The target was Austinoid biosynthesis cluster protein S from Aspergillus.

Target sequence: MSIRERLLATVSRYIAAYNEFDPSAMKTVRTVSCLTHGIAPTCKFTQSVEEHTKHMMLSRGVFRSVNASIVDDGTTVVDEGSRKVVVKVKLRCETIVGPYENEAMFIMAMDEEGTLVDGIFQFLDTACFRQFQGRLEEAHVSRD

Starting nanobody, numbered sequentially rather than by an antibody scheme: EVQLVESGGGLVQAGGSLRLSCVASGIDVRTSLMAWYRQPPGNERDWVATILSRNTLYADSVKGRFTVSRDNAKNTLYLQMNSLEPEDTATYYCWDYKNDIWGQGTLVTVSS

Co-folded model of the target and the binder:
């Protein structure tokens, strides 16, 4: 398996684990030292594997289902030398307040073997995310 | 200031039932996204059930056995737990999404 094929396979496993929406599955595809970064200027964060696990656990109380898919629109970049892959990810979620959709660019750095994700940088549509947060915080009781 | 106070925990035999209460102040349970979580001994806190307006979500492990509800006049969230099993033994917490506030927890012990 070429290094390119290995890196893309690792991305695919990460997305599959993401779609299981299970913190244990997500731990199996990352190194123990992996950091997850939100890099959108109005939504910055850095999370260890443990902090991301807690965030995912809390998200299970809001999300009925999560569907992440790689967008095949020519924007995927594989840099074999640095073991980085850039993918656009479409998120489609069912939540306690109805559907939520977003898109994000994921920059994913792999470990030396190219088989685990060692770093993730996410840039998502913050306007979309803020509207969703508002729906959760201000849910009108239109049927009550 | 938002406060959540759980009660109703105790010792119950397998197959039994128990109802937990979470009295809220500083928020209106009618319009708040609230949830129950539990932390089994020696394990991490895990999601149980969520309520927002008339919508509810349940973890697969409790679906059909547990019911989340509320009494708007008492500003109280409930968790009705039926057909209890030893694996349900945990400290149960209520949680408010907007303020990210937890109660102190109430211990449920299910004996075999």
């Amino acid at each position: 398996m070429s290094i390119r094929e290995r890196l893309l396979a690792t991305v695919s496993r990460y997305i599959a684990a993401y779609n299981e929406f299970d913190p244990s599955a997500m731990k199996t595809v990352r190194t123990v030292s992996c950091l997850t970064h939100g890099i959108a200027p109005t939504c910055k964060f850095t999370q260890s594997v443990e902090e991301h696990t807690k965030h995912m656990m809390l998200s299970r109380g809001v999300f009925r289902s999560v569907n992440a898919s790689i967008v095949d629109d020519g924007t995927t970049v594989v840099d074999e030398g640095s073991r980085k892959v850039v993918v656009k990810v479409k998120l489609r979620c069912e939540t306690i307040v109805g559907p939520y959709e977003n898109e994000a660019m994921f920059i994913m750095a792999m470990d030396e073997e190219g088989t685990l994700v060692d770093g993730i940088f996410q840039f998502l549509d913050t306007a979309c995310f803020r509207q969703f947060q508002g729906r959760l915080e201000e849910a009108h009781v239109s049927r009550d | 200031e938002v406060q959540l106070v759980e009660s109703g925990g105790g010792l119950v035999q397998a197959g039994g039932s128990l109802r937990l209460s979470c009295v809220a102040s500083g928020i209106d349970v009618r319009t708040s996204l609230m949830a129950w979580y539990r932390q089994p001994p020696g394990n991490e806190r895990d999601w149980v059930a969520t309520i927002l307006s008339r919508n509810t979500l349940y973890a697969d492990s409790v679906k059909g056995r547990f019911t989340v509800s509320r009494d708007n006049a008492k500003n109280t969230l409930y968790l009705q737990m039926n057909s209890l099993e030893p694996e349900d033994t945990a400290t149960y917490y209520c949680w408010d999404y907007k303020n990210d506030i937890w109660g102190q927890g109430t211990l449920v012990t299910v004996s075999s």

All structures were computed, and every gain, loss or lack of change in binding was a computational prediction rather than a measurement.

The first candidate carried S53G/T56M in CDR2. The binder's S53 had only grazed target V141, and T56 had no lasting contact with the target. The calculation favored the pair. Neither G53 nor M56 held a contact afterward, so the interface did not explain the gain. Glycine may have let the loop turn more easily, but the two mutations were not tested separately. Both entered the parent sequence, the best design so far and the basis of the next comparison.

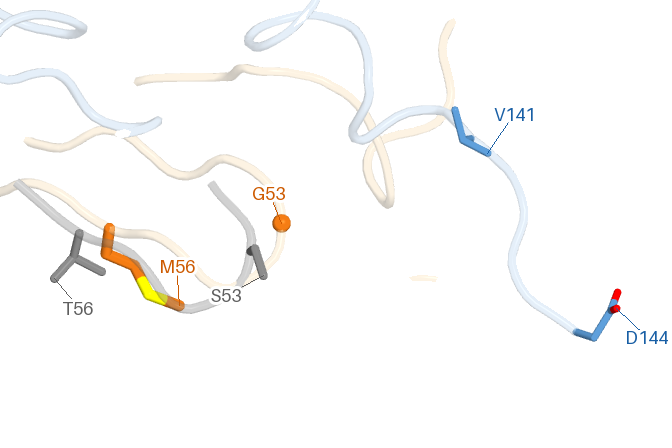
S53G/T56M near target V141 and D144, with old side chains in gray, new ones in orange and target residues in blue. These views use one predicted model apiece and draw its polar contacts as dashes; a bond that most other predictions lack is treated as absent in the text.

L57M changed a CDR2 leucine that rested against I96, in a target loop. Computed binding went up. The new methionine kept I96 and also reached G61 and V62 on a target helix and R64 on a strand. Methionine is longer than leucine, unbranched and flexible, which probably let it lie across more of this surface while remaining nonpolar. The mutation was carried forward.

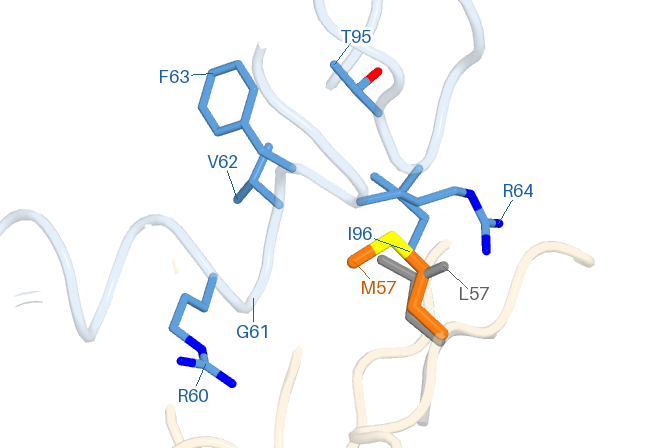
L57M with target residues R60 through R64, T95 and I96.

Next came L52D, at a CDR2 position where leucine sat against the target's I96 and L136. Predicted binding was much weaker, and the complex could not be modelled with confidence. There were thus no reliable new contacts to inspect. Aspartate is costly to take out of water and has little to offer aliphatic neighbors, so the likely cause was a charge placed on a hydrophobic patch. L52 was retained.

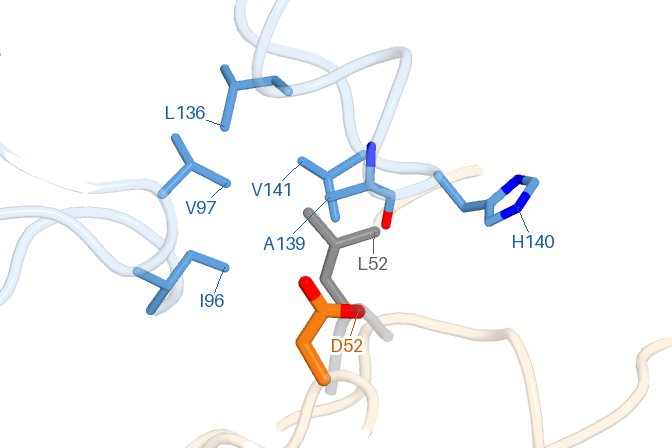
L52D with target I96, V97, L136, A139, H140 and V141.

In CDR1, T31N replaced a threonine that leaned on H140, in a loop near the target's C terminus. Computed binding was essentially unchanged. The asparagine touched V141 as well as H140, but the added contact brought no clear benefit, perhaps because this edge of the site accepted either small polar residue. The parent sequence kept T31.

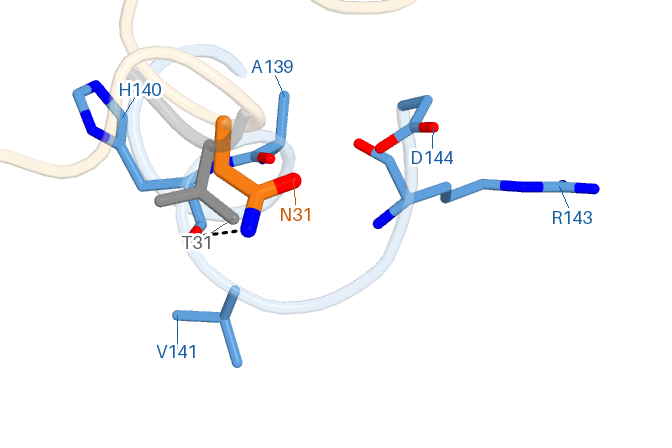
T31N beside target A139, H140, V141, R143 and D144.

The following candidate combined M34L in CDR1 with Y97K in CDR3. The binder's M34 had no persistent target contact, while its Y97 lay against target V62 and L136. This combination was favored by the calculation. L34 stayed out of the interface, and K97 kept V62 but gave up L136. Elsewhere in CDR3, D100 formed a salt bridge with the target's K54. The lysine's aliphatic stem may have covered V62 well enough while the loop settled into a position that allowed this ion pair. Better packing inside the nanobody from L34 was also possible, so neither mutation could be credited alone. Both joined the parent sequence.

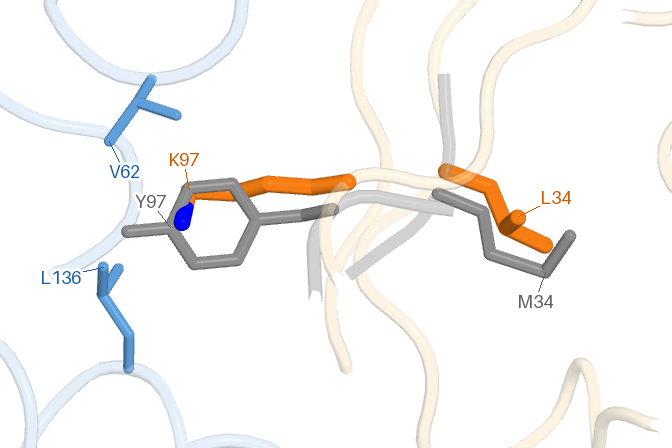
M34L/Y97K with target V62 and L136.

T31K/N55R put long basic side chains in CDR1 and CDR2, where T31 had contacted target H140 and N55 had contacted target I96. Predicted binding stayed about level. K31 still lay against H140 and added a hydrogen bond to it through its backbone, and R55 extended from I96 to V97. The new contacts may have only repaid the cost of ordering two flexible side chains, or the mutations may have offset each other. Neither was adopted.

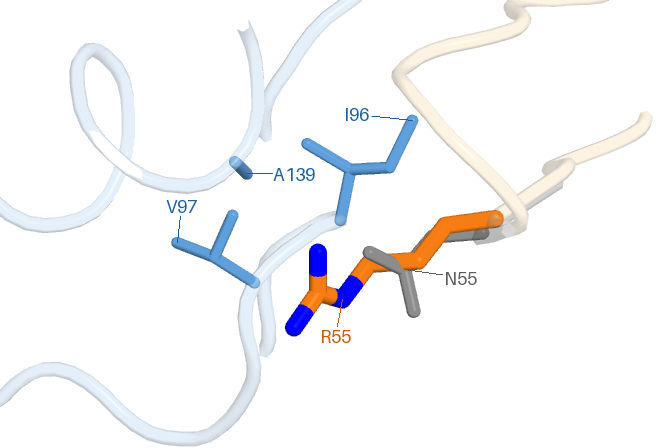
N55R with target I96, V97 and A139.

T31S/N55G shortened the same two residues, again starting from their contacts with H140 and I96. Computed binding went down. S31 remained on H140, but G55 scarcely reached I96. The binder's M57 picked up target F63, and the framework's K63 was no longer near the like-charged target R64, yet these changes did not rescue the candidate. Since position 31 had tolerated other residues, reduced coverage of I96 was the more plausible cause, although it was not isolated. The parent sequence stood.

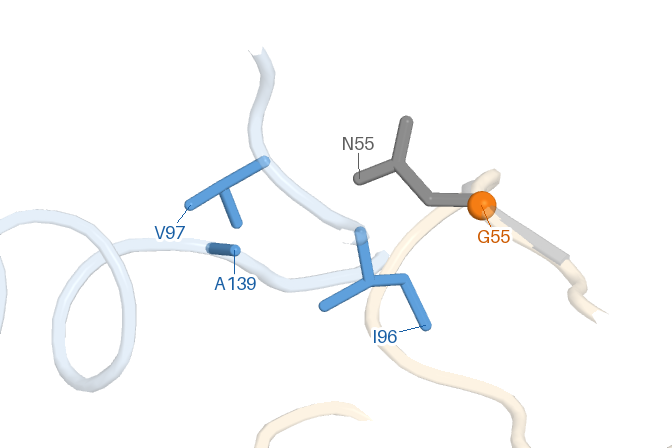
N55G with target I96, V97 and A139.

Y58F removed the hydroxyl from a CDR2 tyrosine that just brushed target R64. The calculation showed no real preference. The phenylalanine had no sustained contact with the target, which suggested that the hydroxyl and its marginal contact had contributed little. The binder kept Y58.

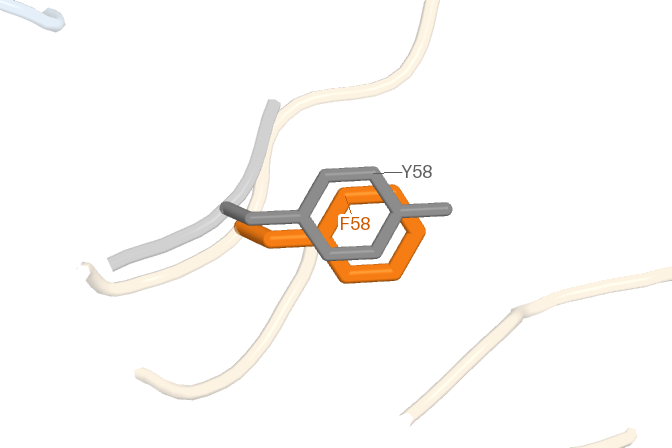
Y58F, with no target residue close enough to be drawn.

R54K exchanged one basic residue for another in CDR2, where the arginine had light contact with S142, R143 and D144 at the target's C terminus. Predicted binding was about the same. The lysine still skimmed S142 and D144. A positive charge near the acidic end of the chain may have been enough, with no need for arginine's particular hydrogen-bonding geometry. The mutation was not carried forward.

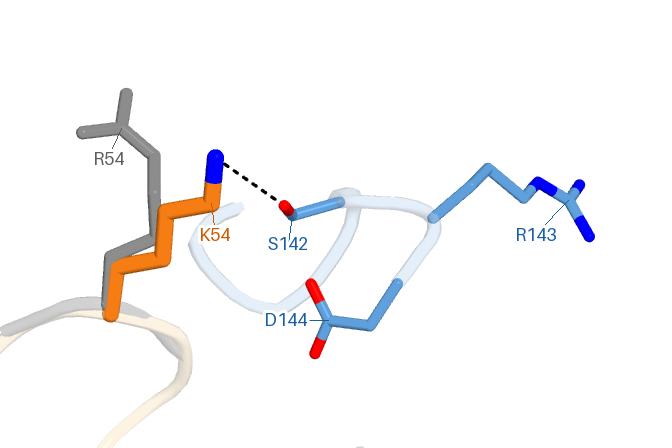
R54K beside target S142, R143 and D144.

R54I/N55Q altered that same arginine, loosely associated with the target's tail, together with the neighboring asparagine on target I96. The calculation strongly disfavored the pair. I54 lost touch with the target, while Q55 stayed on I96. The binder's M57 gained contact with target G61, and its K63 no longer sat close to target R64. These modest changes did not account for so large a drop. Loss of the positive charge at 54 was one possibility and a disturbed CDR2 turn another, and the pairing left the question open. Both mutations were discarded.

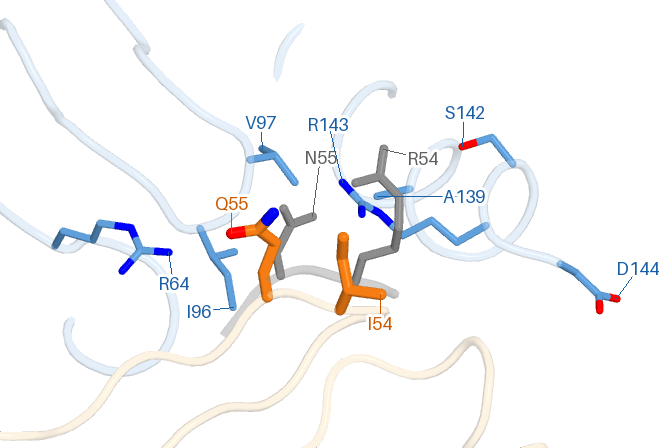
R54I/N55Q with target R64, I96, V97, A139 and S142 through D144.

T50I addressed a CDR2 threonine that hydrogen-bonded to the backbone of target G61 and fitted against G61 and I96. Computed binding fell sharply, and no dependable pose emerged. Isoleucine shares threonine's branching but is larger and has no hydroxyl. It could not have made the same side-chain hydrogen bond, and it may also have crowded the helix. T50 remained in the parent sequence.

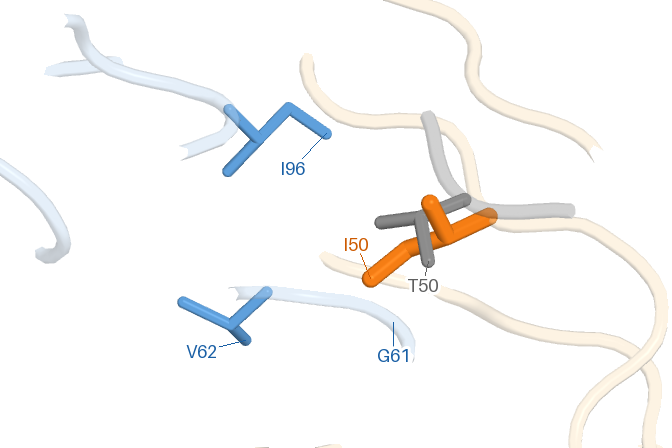
T50I with target G61, V62 and I96.

T50Q placed a longer polar residue at the same site against G61 and I96. Predicted binding was far weaker, and the binder's placement was again uncertain. Glutamine can donate a hydrogen bond, but its amide lies farther from the backbone. Taken with T50I, this suggested that the position needed both small size and a polar group at short reach. Threonine was kept.

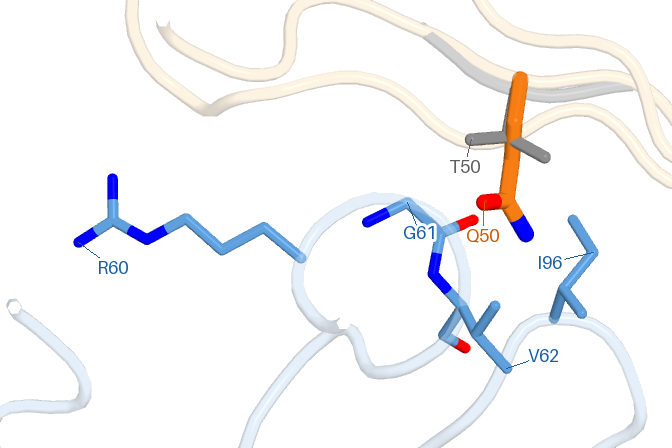
T50Q laid onto the parent's pose, with target R60, G61, V62 and I96.

R54W/N55E returned to the CDR2 pair that lightly met the target's tail and rested on I96. Computed binding went down steeply. W54 lay against target R143, and E55 kept I96 while forming a salt bridge with target R64. However, the whole pose moved, breaking the bridge from binder D100 to target K54 and also separating binder K63 from target R64. The new local contacts apparently came at the expense of the overall fit. As with R54I/N55Q, the positive charge at 54 was gone, but position 55 had changed too. The parent sequence was unchanged.

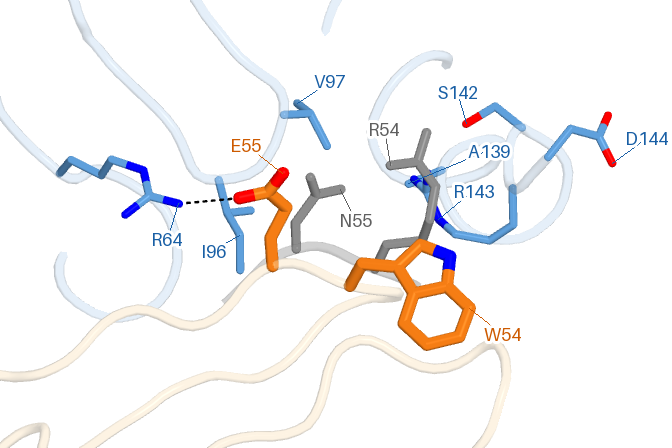
R54W/N55E with target R64, I96, V97, A139 and S142 through D144.

R30A/L52W changed a CDR1 arginine that barely reached target H140 and the CDR2 leucine nestled among I96, L136 and A139. The candidate was heavily disfavored by the calculation. A30 made no lasting contact. W52 touched I96, V97 and A139 and hydrogen-bonded to the A139 backbone, but left L136. The binder's T31 gained a backbone hydrogen bond with H140 and contact with V141, and its K98 reached H140. Meanwhile T50 stopped packing against target G61, and binder K63 drew away from target R64. The bulky indole may have levered CDR2 off the helix, a loss that contacts at the rim could not repay, although R30A may have contributed. Neither mutation was kept.

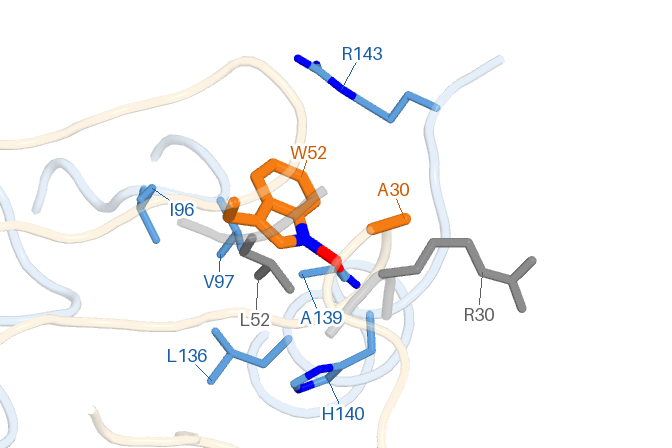
R30A/L52W with target I96, V97, L136, A139, H140 and R143.

Y58R/D100T changed the CDR2 tyrosine at the fringe of target R64 and the CDR3 aspartate paired with target K54. Predicted binding was weaker. Neither R58 nor T100 held a target contact, so the salt bridge was gone. The framework's Y37 also lost its hydrogen bonds to the backbone of target M57 and G61, while binder K63 was no longer near target R64. Losing the ion pair and loosening the hold on the helix were likely causes, though an effect of Y58R could not be excluded. The candidate was set aside.

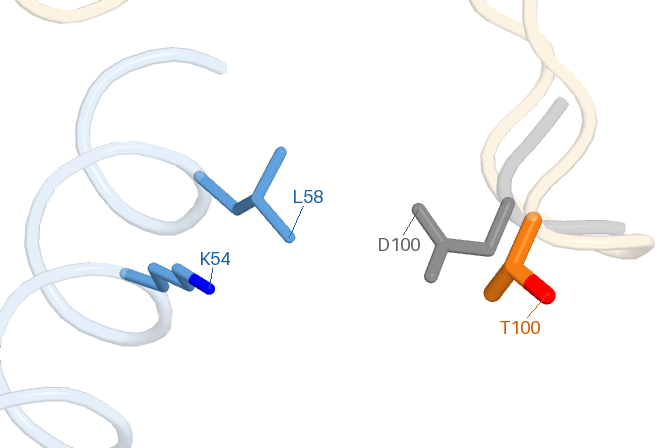
D100T with target K54 and L58.

The best design overall carried M34L/S53G/T56M/L57M/Y97K. Its predicted binding was much stronger than that of the starting nanobody, and its interface was modelled with confidence.

Final sequence: EVQLVESGGGLVQAGGSLRLSCVASGIDVRTSLLAWYRQPPGNERDWVATILGRNMMYADSVKGRFTVSRDNAKNTLYLQMNSLEPEDTATYYCWDKKNDIWGQGTLVTVSS

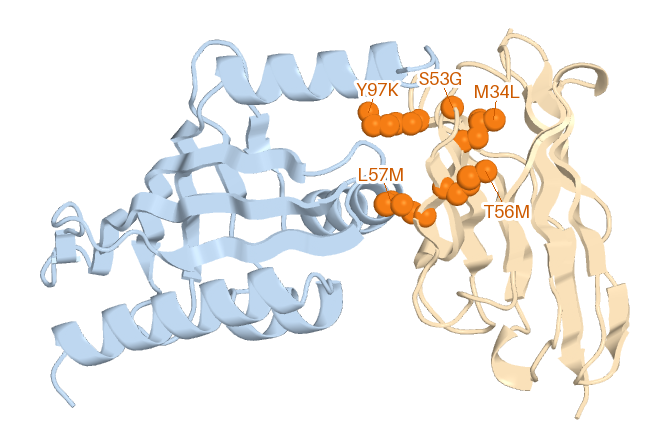
The whole final complex, with the target in pale blue, the binder in pale orange and side chains that differ from the start as orange spheres.

For this target, the predictions favor a close fit along the helical stretch from K54 to V62 and nonpolar coverage of I96. At the center, the binder needs a small hydroxyl-bearing residue like T50 against the G61 backbone, a medium aliphatic one like L52 among I96, L136 and A139, and a flexible nonpolar one like methionine at 57 across V62, R64 and I96. The calculations also support keeping a side chain at 55 that reaches I96, an acid at 100 facing target K54, and a basic residue at 54, though this evidence came from paired mutations. Lysine at 97 suited target V62 when accompanied by L34.

The rest of the modelled interface was never varied. The binder's Y37 hydrogen-bonded to the helix backbone, W47 lay against target R60 and G61, W95 and W102 covered target L58, R45 rested on target M57, and D46 paired with target R60. Binder position 31 appeared permissive, and 58 accepted either tyrosine or phenylalanine. The predictions argue against larger residues at 50, an acid or probably a bulky ring at 52, and extra contacts at the rim that come at the cost of the fit against the helix.